User: How can an antibody grip a surface where exposed hydrophobic side chains sit right beside charged ones? The target is the S1 motif domain of small ribosomal subunit protein bS1 from Staphylococcus aureus.

Target sequence: GDVIDGKVARLTQFGAFIDIGGVDGLVHVSELSHEHVQTPEEVVSIGQDVKVKIKSIDRDTERISLSIK

Starting antibody Fv: VH: QVQLQESGPGLVKPSQTLSLTCSFSGFSKVSTFHHFGWIRQPSGKGLEWLAHIDHVDSPTYNPSLKSRLTISKDTSKNQVSLKITSVTAADTAVYFCAHLDLFRPAFDYWGQGTLVTVSS VL: DIQMTQSTSSLSASVGDRVTITCRASQSIYDFLNWYQQKPGKAVKLLIYYASKLQSGVPSRFSGSGSGTDYTLTISSLQQEDFATYFCQQTDSPTLTFGQGTKLEIK

Folding the sequences together gives this model.
């Protein structure tokens, strides 16, 4: 639940991958802003420093869901 | 283990509504990114994406078919459904459901498909 | 919509051959390109995602390459179980589209 630092690594139509210290997490497009966002490029850019909150971790697949809200 | 299984009517008459159900199981309950989609393949032809539904039940449809499609999900039953209205012979195909993984992104798990024939 | 073209609809090869299958997009898709394998009576299988990344459980003889509009699937030494139809697919656009498929047959 804590806010951590990350850097935008990759953008997809579904959201943004954020590097959070050597692993990537995904911020779904619905979690990029409190306002409706059509594409991730509207609010973030590759290489941008961001603050993110961990929503969930699937340790079996090493999948991390993040939020910028 | 992940499983997807399509169920459909087999035969549908023209102008009727085609209803399909996909039962899914084995997906992690911790992950929040389980999206499901429907893809079809007419005999001897390629694959056509129809729709997918996200983890908060928001649908995305193939624009060429959008007016005729409805996708829905019932998480309590582990089911995803697709309806296609006003079917014609052009809707005869094998229908697949598949899991859409956003981390790739790709359809990483598919069912075996179910054949639906539209005929008088 | 982004059109995906597999210019070869059918390809004949022998066990042990190096096989390449090509896919061209109508516009740049920035490596959002997947490869799938389809055999009759079986579920479709994801092989390669994001142009070059190998899906878990897929043999290392499969590889993907390319960029921009031109992408290639390579099978380095064809095995009996690799005779199938192969589809490319883009995920750059909200409207997901597949190539027409390339059927790989026994020579």
């Amino acid at each position: 639940g804590d806010v951590i630092d990350g850097k935008v690594a990759r953008l997809t139509q579904f959201g943004a991958f954020i590097d959070i210290g050597g692993v990537d997490g995904l911020v779904h497009v619905s979690e990029l802003s409190h306002e409706h966002v059509q594409t991730p490029e509207e609010v973030v850019s590759i290489g941008q420093d961001v603050k993110v909150k961990i929503k969930s971790i699937d340790r079996d697949t090493e999948r991390i869901s993040l939020s910028i809200k | 283990q992940v499983q997807l299984q399509e169920s459909g009517p087999g035969l549908v008459k023209p102008s009727q509504t085609l209803s399909l159900t996909c039962s899914f199981s084995g997906f992690s309950k911790v992950s929040t990114f389980h999206h499901f989609g429907w893809i079809r393949q007419p005999s001897g032809k390629g694959l056509e994406w129809l729709a997918h539904i996200d983890h908060v039940d928001s649908p995305t449809y193939n624009p060429s078919l959008k007016s005729r499609l409805t996708i829905s999900k019932d998480t309590s039953k582990n089911q995803v459904s697709l309806k296609i209205t006003s079917v014609t012979a052009a809707d005869t195909a094998v229908y697949f459901c598949a899991h859409l993984d956003l981390f790739r992104p790709a359809f990483d798990y598919w069912g075996q498909g179910t054949l639906v024939t539209v005929s008088s | 919509d982004i059109q995906m073209t597999q210019s070869t609809s059918s390809l004949s090869a022998s066990v042990g051959d190096r096989v390449t299958i090509t896919c061209r997009a109508s516009q740049s898709i920035y490596d959002f390109l997947n490869w799938y394998q389809q055999k009759p009576g079986k579920a479709v299988k994801l092989l390669i995602y994001y142009a070059s990344k190998l899906q878990s459980g897929v043999p290392s003889r499969f590889s993907g390459s390319g960029s921009g509009t031109d992408y290639t699937l390579t099978i380095s030494s064809l095995q009996q179980e690799d005779f199938a139809t192969y589809f490319c697919q883009q995920t750059d656009s909200p409207t997901l589209t597949f190539g027409q498929g390339t059927k790989l047959e026994i020579k």

Expert: It has to cover the nonpolar patches while leaving the charges with partners or access to water. Here the target's strands present Phe17, Leu26, His28 and Ile64 among Arg10, Asp58 and Arg63, and a loop adds Gln13 and Phe14. All structures and binding effects discussed here are computed, and none is measured.

Antibody residues carry H: or L: for the heavy or light chain, target residues have no prefix, and numbering is sequential along each chain. Each variant is built on the running best and compared with it.

User: What does H:S31N/H:F33L do to the starting design?

Expert: It gives a predicted gain and becomes the running best. Both positions are in CDR-H1. H:Ser31 only grazes Asp58, whereas the longer asparagine also brushes Ser56 and Arg63. H:Phe33 rests against Leu26, His28 and Ser65, of which leucine keeps only His28, and H:Phe103 loses contact with Phe17. This reduced packing does not readily explain the gain, and neither change can be credited alone.

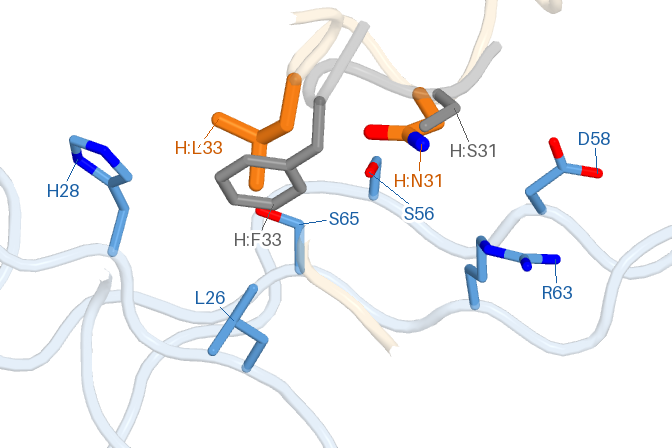
H:S31N/H:F33L, with old side chains gray, new ones orange, and target residues Leu26, His28, Ser56, Asp58, Arg63 and Ser65 blue. Each close-up shows one of several predicted models, with close polar atoms joined by dashes; the text follows the consensus of the predictions, so the two can differ.

User: What about H:F103N, in CDR-H3?

Expert: Predicted binding is far weaker, so phenylalanine stays. Its ring lies against Leu26, Arg63 and Ile64. Asparagine instead hydrogen-bonds to His28 and Asp58, with a backbone hydrogen bond to Arg63, in a shifted pose. Other contacts form, but H:Ser28 and H:Val30 leave Asp58, and H:His55 leaves His28. New polar contacts apparently cannot replace a ring covering the hydrophobic patch.

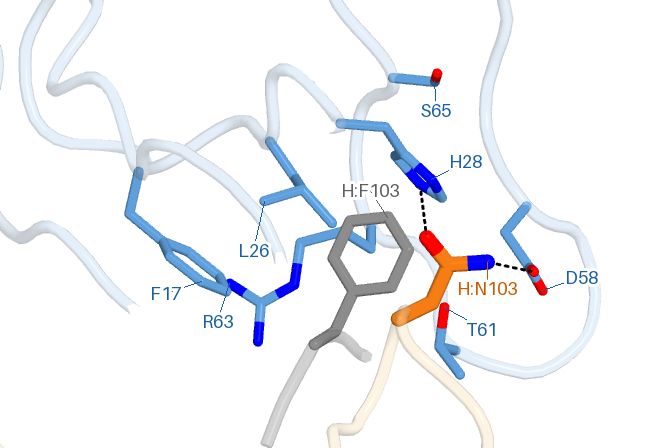
H:F103N among target residues including Leu26, His28, Asp58 and Arg63.

User: How does H:H35T fare?

Expert: It scores above the running best and is carried forward. H:His35, in CDR-H1, only skims His28, and threonine has no stable contact with the target. H:Leu102 also loses its contact with Leu26. The smaller residue may suit the antibody's own packing, but the interface contacts do not account for the gain.

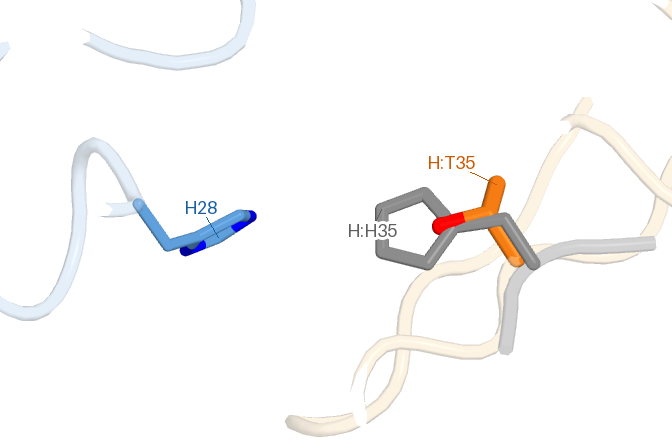
H:H35T beside the target's His28.

User: And H:L33W/H:F103Y?

Expert: Predicted binding is about the same, and neither change is kept. Where H:Leu33 meets just His28, tryptophan also reaches Leu26, Val27, Glu31 and Ser65. H:Tyr103 retains the phenylalanine's contacts, adds Phe17, and hydrogen-bonds to Ser65 and the Ile64 backbone. More contact brings no net benefit here, perhaps because burying polar groups has a cost or because the changes offset each other.

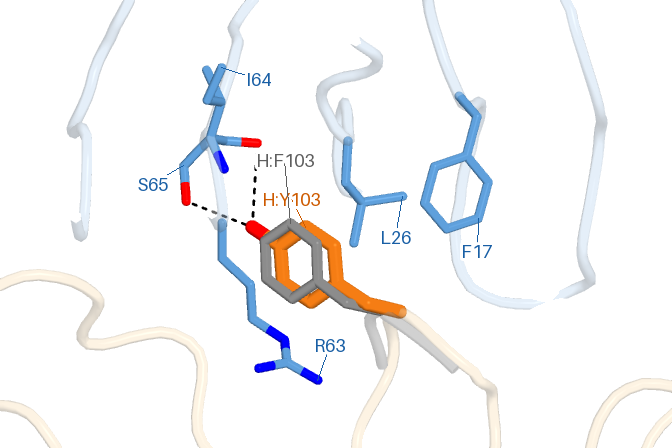
H:F103Y with the target's Phe17, Leu26, Arg63, Ile64 and Ser65.

User: What happens with H:D101R?

Expert: The predicted loss is large, and aspartate is retained. H:Asp101, in CDR-H3, forms a salt bridge with Arg63. With arginine, the complex cannot be modelled reliably, so its contacts are unknown. A likely cause is that a longer, positive side chain turns attraction to Arg63 into repulsion.

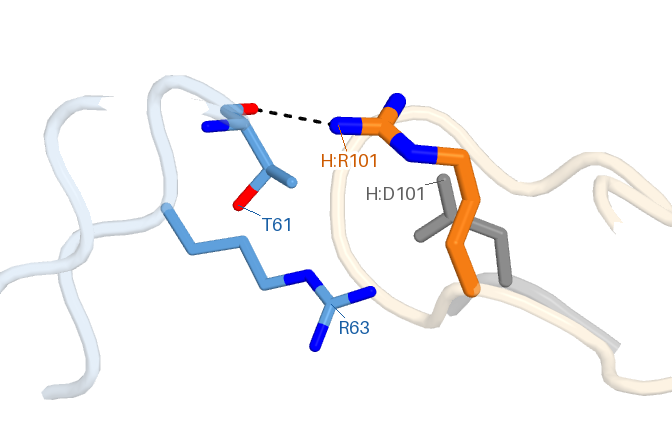
H:D101R with the target's Thr61 and Arg63.

User: Where does H:S28Y/H:R104P land?

Expert: Far below the running best, which stands. In CDR-H1, H:Ser28 hydrogen-bonds to Asp58, while tyrosine finds no lasting partner. In CDR-H3, proline removes the positive charge of H:Arg104 near Arg63 and just grazes Phe17. Packing appears elsewhere against Phe14, His28 and Leu26. The missing hydrogen bond or proline's restriction of the backbone could outweigh that, but the pair does not separate them.

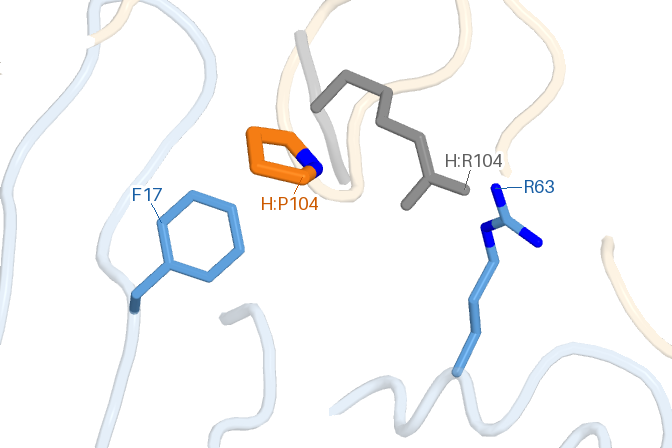
H:R104P near the target's Phe17 and Arg63.

User: What is the effect of H:V30I/H:H55F?

Expert: Predicted binding is weaker, so both are dropped. Isoleucine sits against Asp58 as H:Val30 does, and in CDR-H2 phenylalanine meets His28 as H:His55 does. H:Phe103 even adds contact with Ser65. These contacts leave the loss unexplained, though histidine's polarity or valine's smaller size may matter.

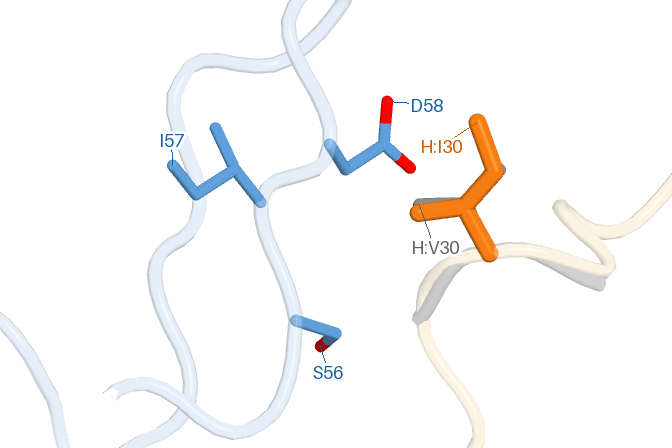
H:V30I alongside the target's Ser56, Ile57 and Asp58.

User: How about H:D54Q/L:P94N?

Expert: This variant scores far below the running best and is set aside. H:Asp54 in CDR-H2 lightly touches His28, and L:Pro94 in CDR-L3 lightly touches Gln13. The variant has no dependable modelled placement on the target. Since the original contacts are so marginal, either residue may matter mainly for loop shape, which proline's ring and aspartate's local hydrogen bonds often support.

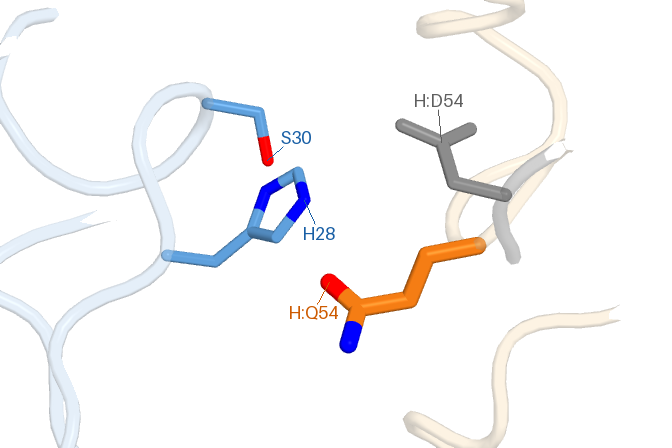
H:D54Q with the target's His28 and Ser30.

User: And H:D54E by itself?

Expert: It brings a predicted loss, so aspartate stays. Glutamate keeps the charge and reaches farther, turning a glancing contact with His28 into packing and a hydrogen bond. H:Arg104 also bonds to the Thr61 backbone. However, H:His55 comes off His28, and H:Ser28 and H:Val30 come off Asp58. The longer side chain seems to gain its contact at its neighbours' expense.

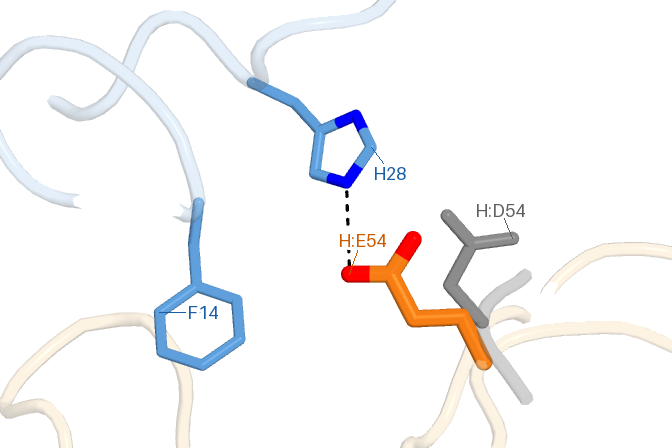
H:D54E with the target's Phe14 and His28.

User: What does H:H55L do?

Expert: It scores below the running best and is not kept. Histidine lies against His28, while leucine makes no consistent target contact. A flat ring may fit better here, although the earlier variant containing H:Phe55 gives no assurance that any ring will do.

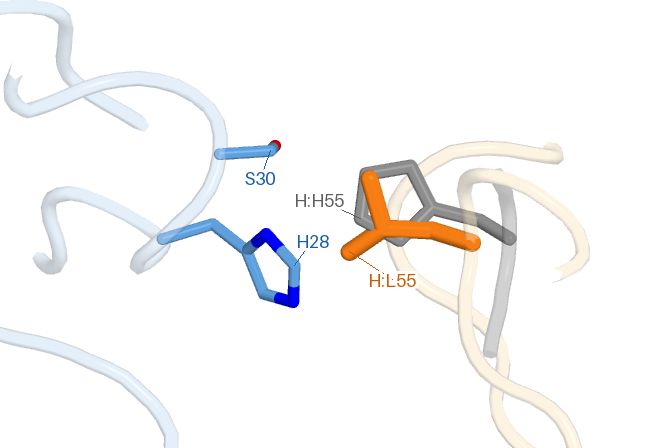
H:H55L with the target's His28 and Ser30.

User: What comes of H:T32D/L:K53R?

Expert: Predicted binding is essentially unchanged, and the running best stands. Neither threonine nor aspartate at H:32 engages the target steadily. In CDR-L2, L:Lys53 has no regular partner either, and arginine places its positive charge near Arg10. Both positions may be exposed enough for water to soften the effects of charge.

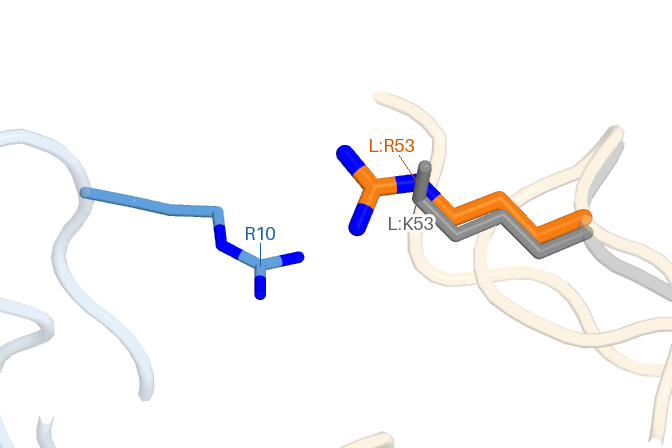
L:K53R near the target's Arg10.

User: How does H:L100V compare?

Expert: Predicted binding is weaker, and leucine remains. Both side chains contact Phe14 from CDR-H3, and the variant adds contact between H:His52 and that ring. No lost partner explains the result, but valine is shorter and branches nearer the backbone, so it may fit Phe14 less snugly.

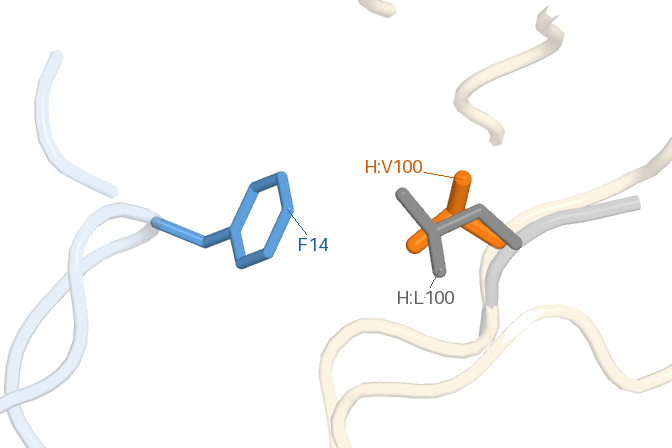
H:L100V beside the target's Phe14.

User: What about H:N31K/H:R104Y?

Expert: A large predicted loss rules the pair out. Lysine gives up the light contacts of H:Asn31 with Ser56, Asp58 and Arg63. Tyrosine lies against Arg63, replacing the like charge of H:Arg104. Meanwhile H:Ser28 and H:Val30 both lose Asp58, so loosening of CDR-H1 is a plausible cause, though neither change can be singled out.

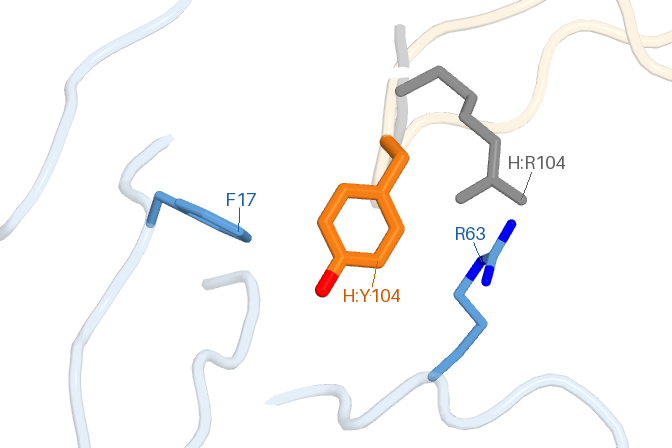
H:R104Y with the target's Phe17 and Arg63.

User: And H:R104H alone?

Expert: It scores about level with the running best, so arginine stays. Histidine, usually neutral, brushes Arg10 and Arg63 where arginine holds a positive charge close to Arg63. That apparent repulsion may cost little, or histidine may give up something equally useful. Arginine itself seems dispensable, so its removal alone is unlikely to explain the losses in the proline and tyrosine variants.

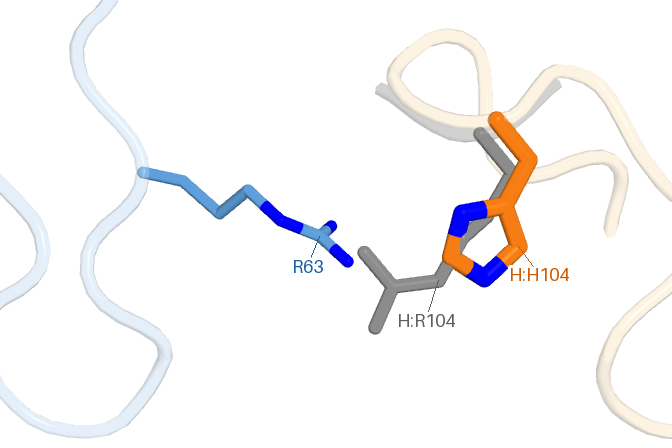
H:R104H near the target's Arg63.

User: What is the outcome for L:L96R?

Expert: Predicted binding is much weaker, and the change is discarded. L:Leu96, in CDR-L3, only grazes Gln13, and the arginine variant yields no trustworthy bound arrangement. This position commonly lies where the heavy and light chains meet, so a long, charged side chain could disturb the packing that supports the loops.

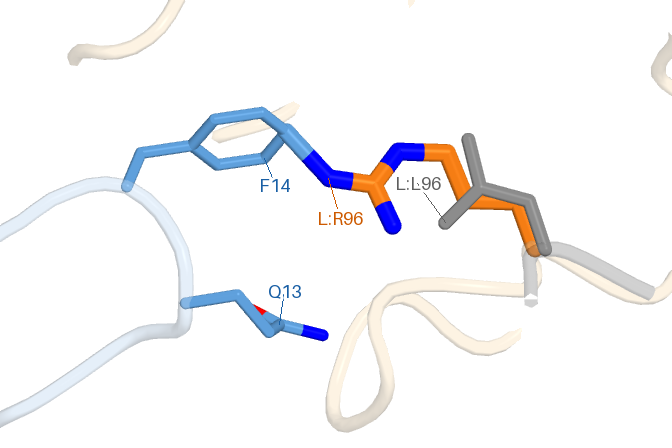
L:L96R with the target's Gln13 and Phe14.

User: How does L:Y50W do?

Expert: There is no appreciable predicted gain or loss, and tyrosine is retained. Either ring rests against Arg10 from CDR-L2. Aromatic faces generally suit arginine's flat, charged end, and the larger ring apparently adds nothing to what tyrosine supplies.

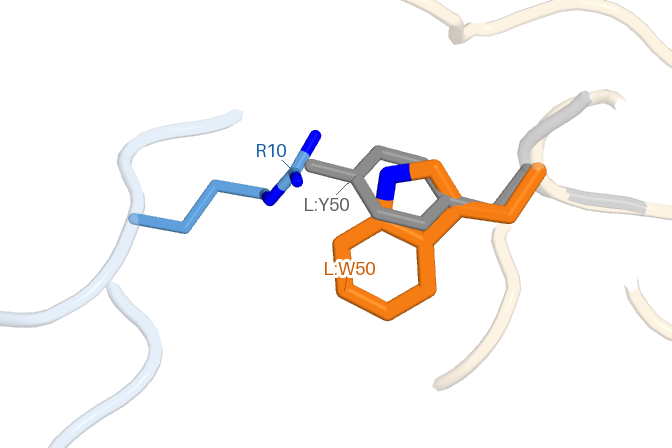
L:Y50W beside the target's Arg10.

User: What about L:D92Y?

Expert: It scores about the same and is not carried forward. Aspartate and tyrosine both just skim Gln13 from CDR-L3. Tolerance of such different size and charge suggests that this side chain contributes little to the interface.

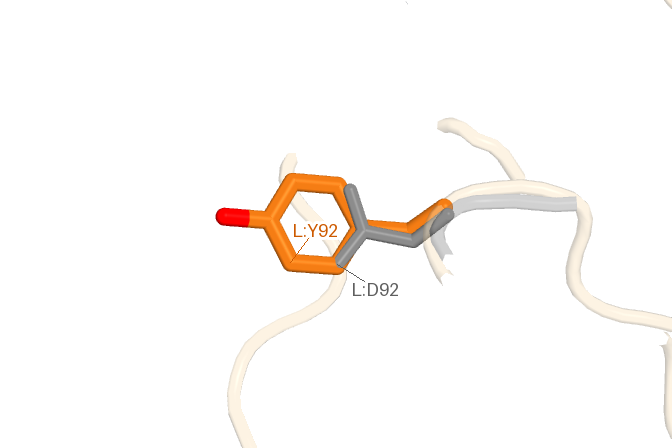
L:D92Y, with no target residue close enough to be drawn.

User: And L:F32D?

Expert: Predicted binding is stronger, and this variant becomes the running best. In CDR-L1, L:Phe32 lies against Arg10 and Thr12, whereas aspartate forms a salt bridge with Arg10. H:Arg104 also gains a backbone hydrogen bond to Arg10, and H:His52 settles against Phe14. An opposite charge appears to serve this position better than a ring, while L:Tyr50 still provides aromatic contact with Arg10.

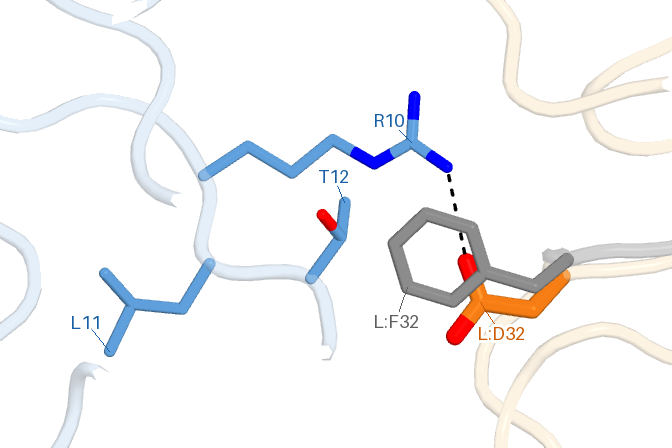
L:F32D with the target's Arg10, Leu11 and Thr12.

User: Which design ranks highest overall?

Expert: The one carrying H:S31N/H:F33L/H:H35T/L:F32D. It scores far above the starting design, and its interface is predicted with confidence.

Its sequence: VH: QVQLQESGPGLVKPSQTLSLTCSFSGFSKVNTLHTFGWIRQPSGKGLEWLAHIDHVDSPTYNPSLKSRLTISKDTSKNQVSLKITSVTAADTAVYFCAHLDLFRPAFDYWGQGTLVTVSS VL: DIQMTQSTSSLSASVGDRVTITCRASQSIYDDLNWYQQKPGKAVKLLIYYASKLQSGVPSRFSGSGSGTDYTLTISSLQQEDFATYFCQQTDSPTLTFGQGTKLEIK

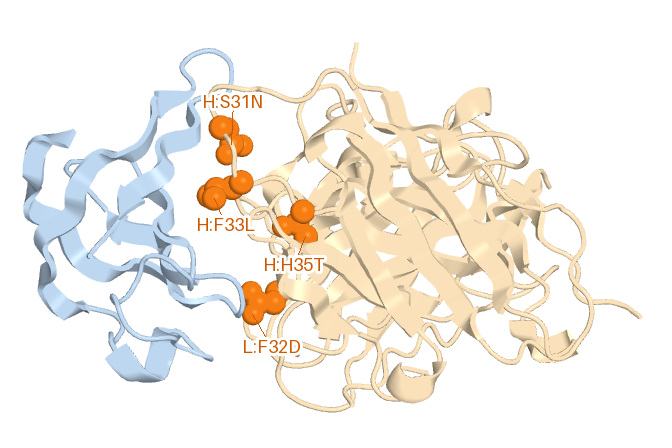
The whole final complex, with the target pale blue, the binder pale orange, and side chains that differ from the start as orange spheres.

User: So what does this target want from a binder?

Expert: The predictions favor a hydrophobic CDR-H3 together with acidic partners for the target's arginines. An aromatic ring at H:103 covers Leu26, Arg63 and Ile64, while H:Leu100, H:Leu102 and H:Pro105 gather around Phe14, joined by H:His52. H:Asp101 pairs with Arg63, and L:Asp32 pairs with Arg10, beside either tyrosine or tryptophan at L:50.

Around that centre, they favor keeping H:Ser28 and H:Val30 on Asp58, histidine at H:55 against His28, and the short aspartate at H:54. Threonine is preferred to histidine at H:35, and H:Asn31 and H:Leu33 are supported only as a pair. L:Thr91 and L:Ser93 hold Gln13 through backbone hydrogen bonds.

The predictions argue against arginine at H:101 or L:96, a small polar residue such as asparagine at H:103, and shortening H:Leu100 to valine. They also discourage new contacts that pull CDR-H1 off Asp58, since every variant that loses its hold there scores below the running best.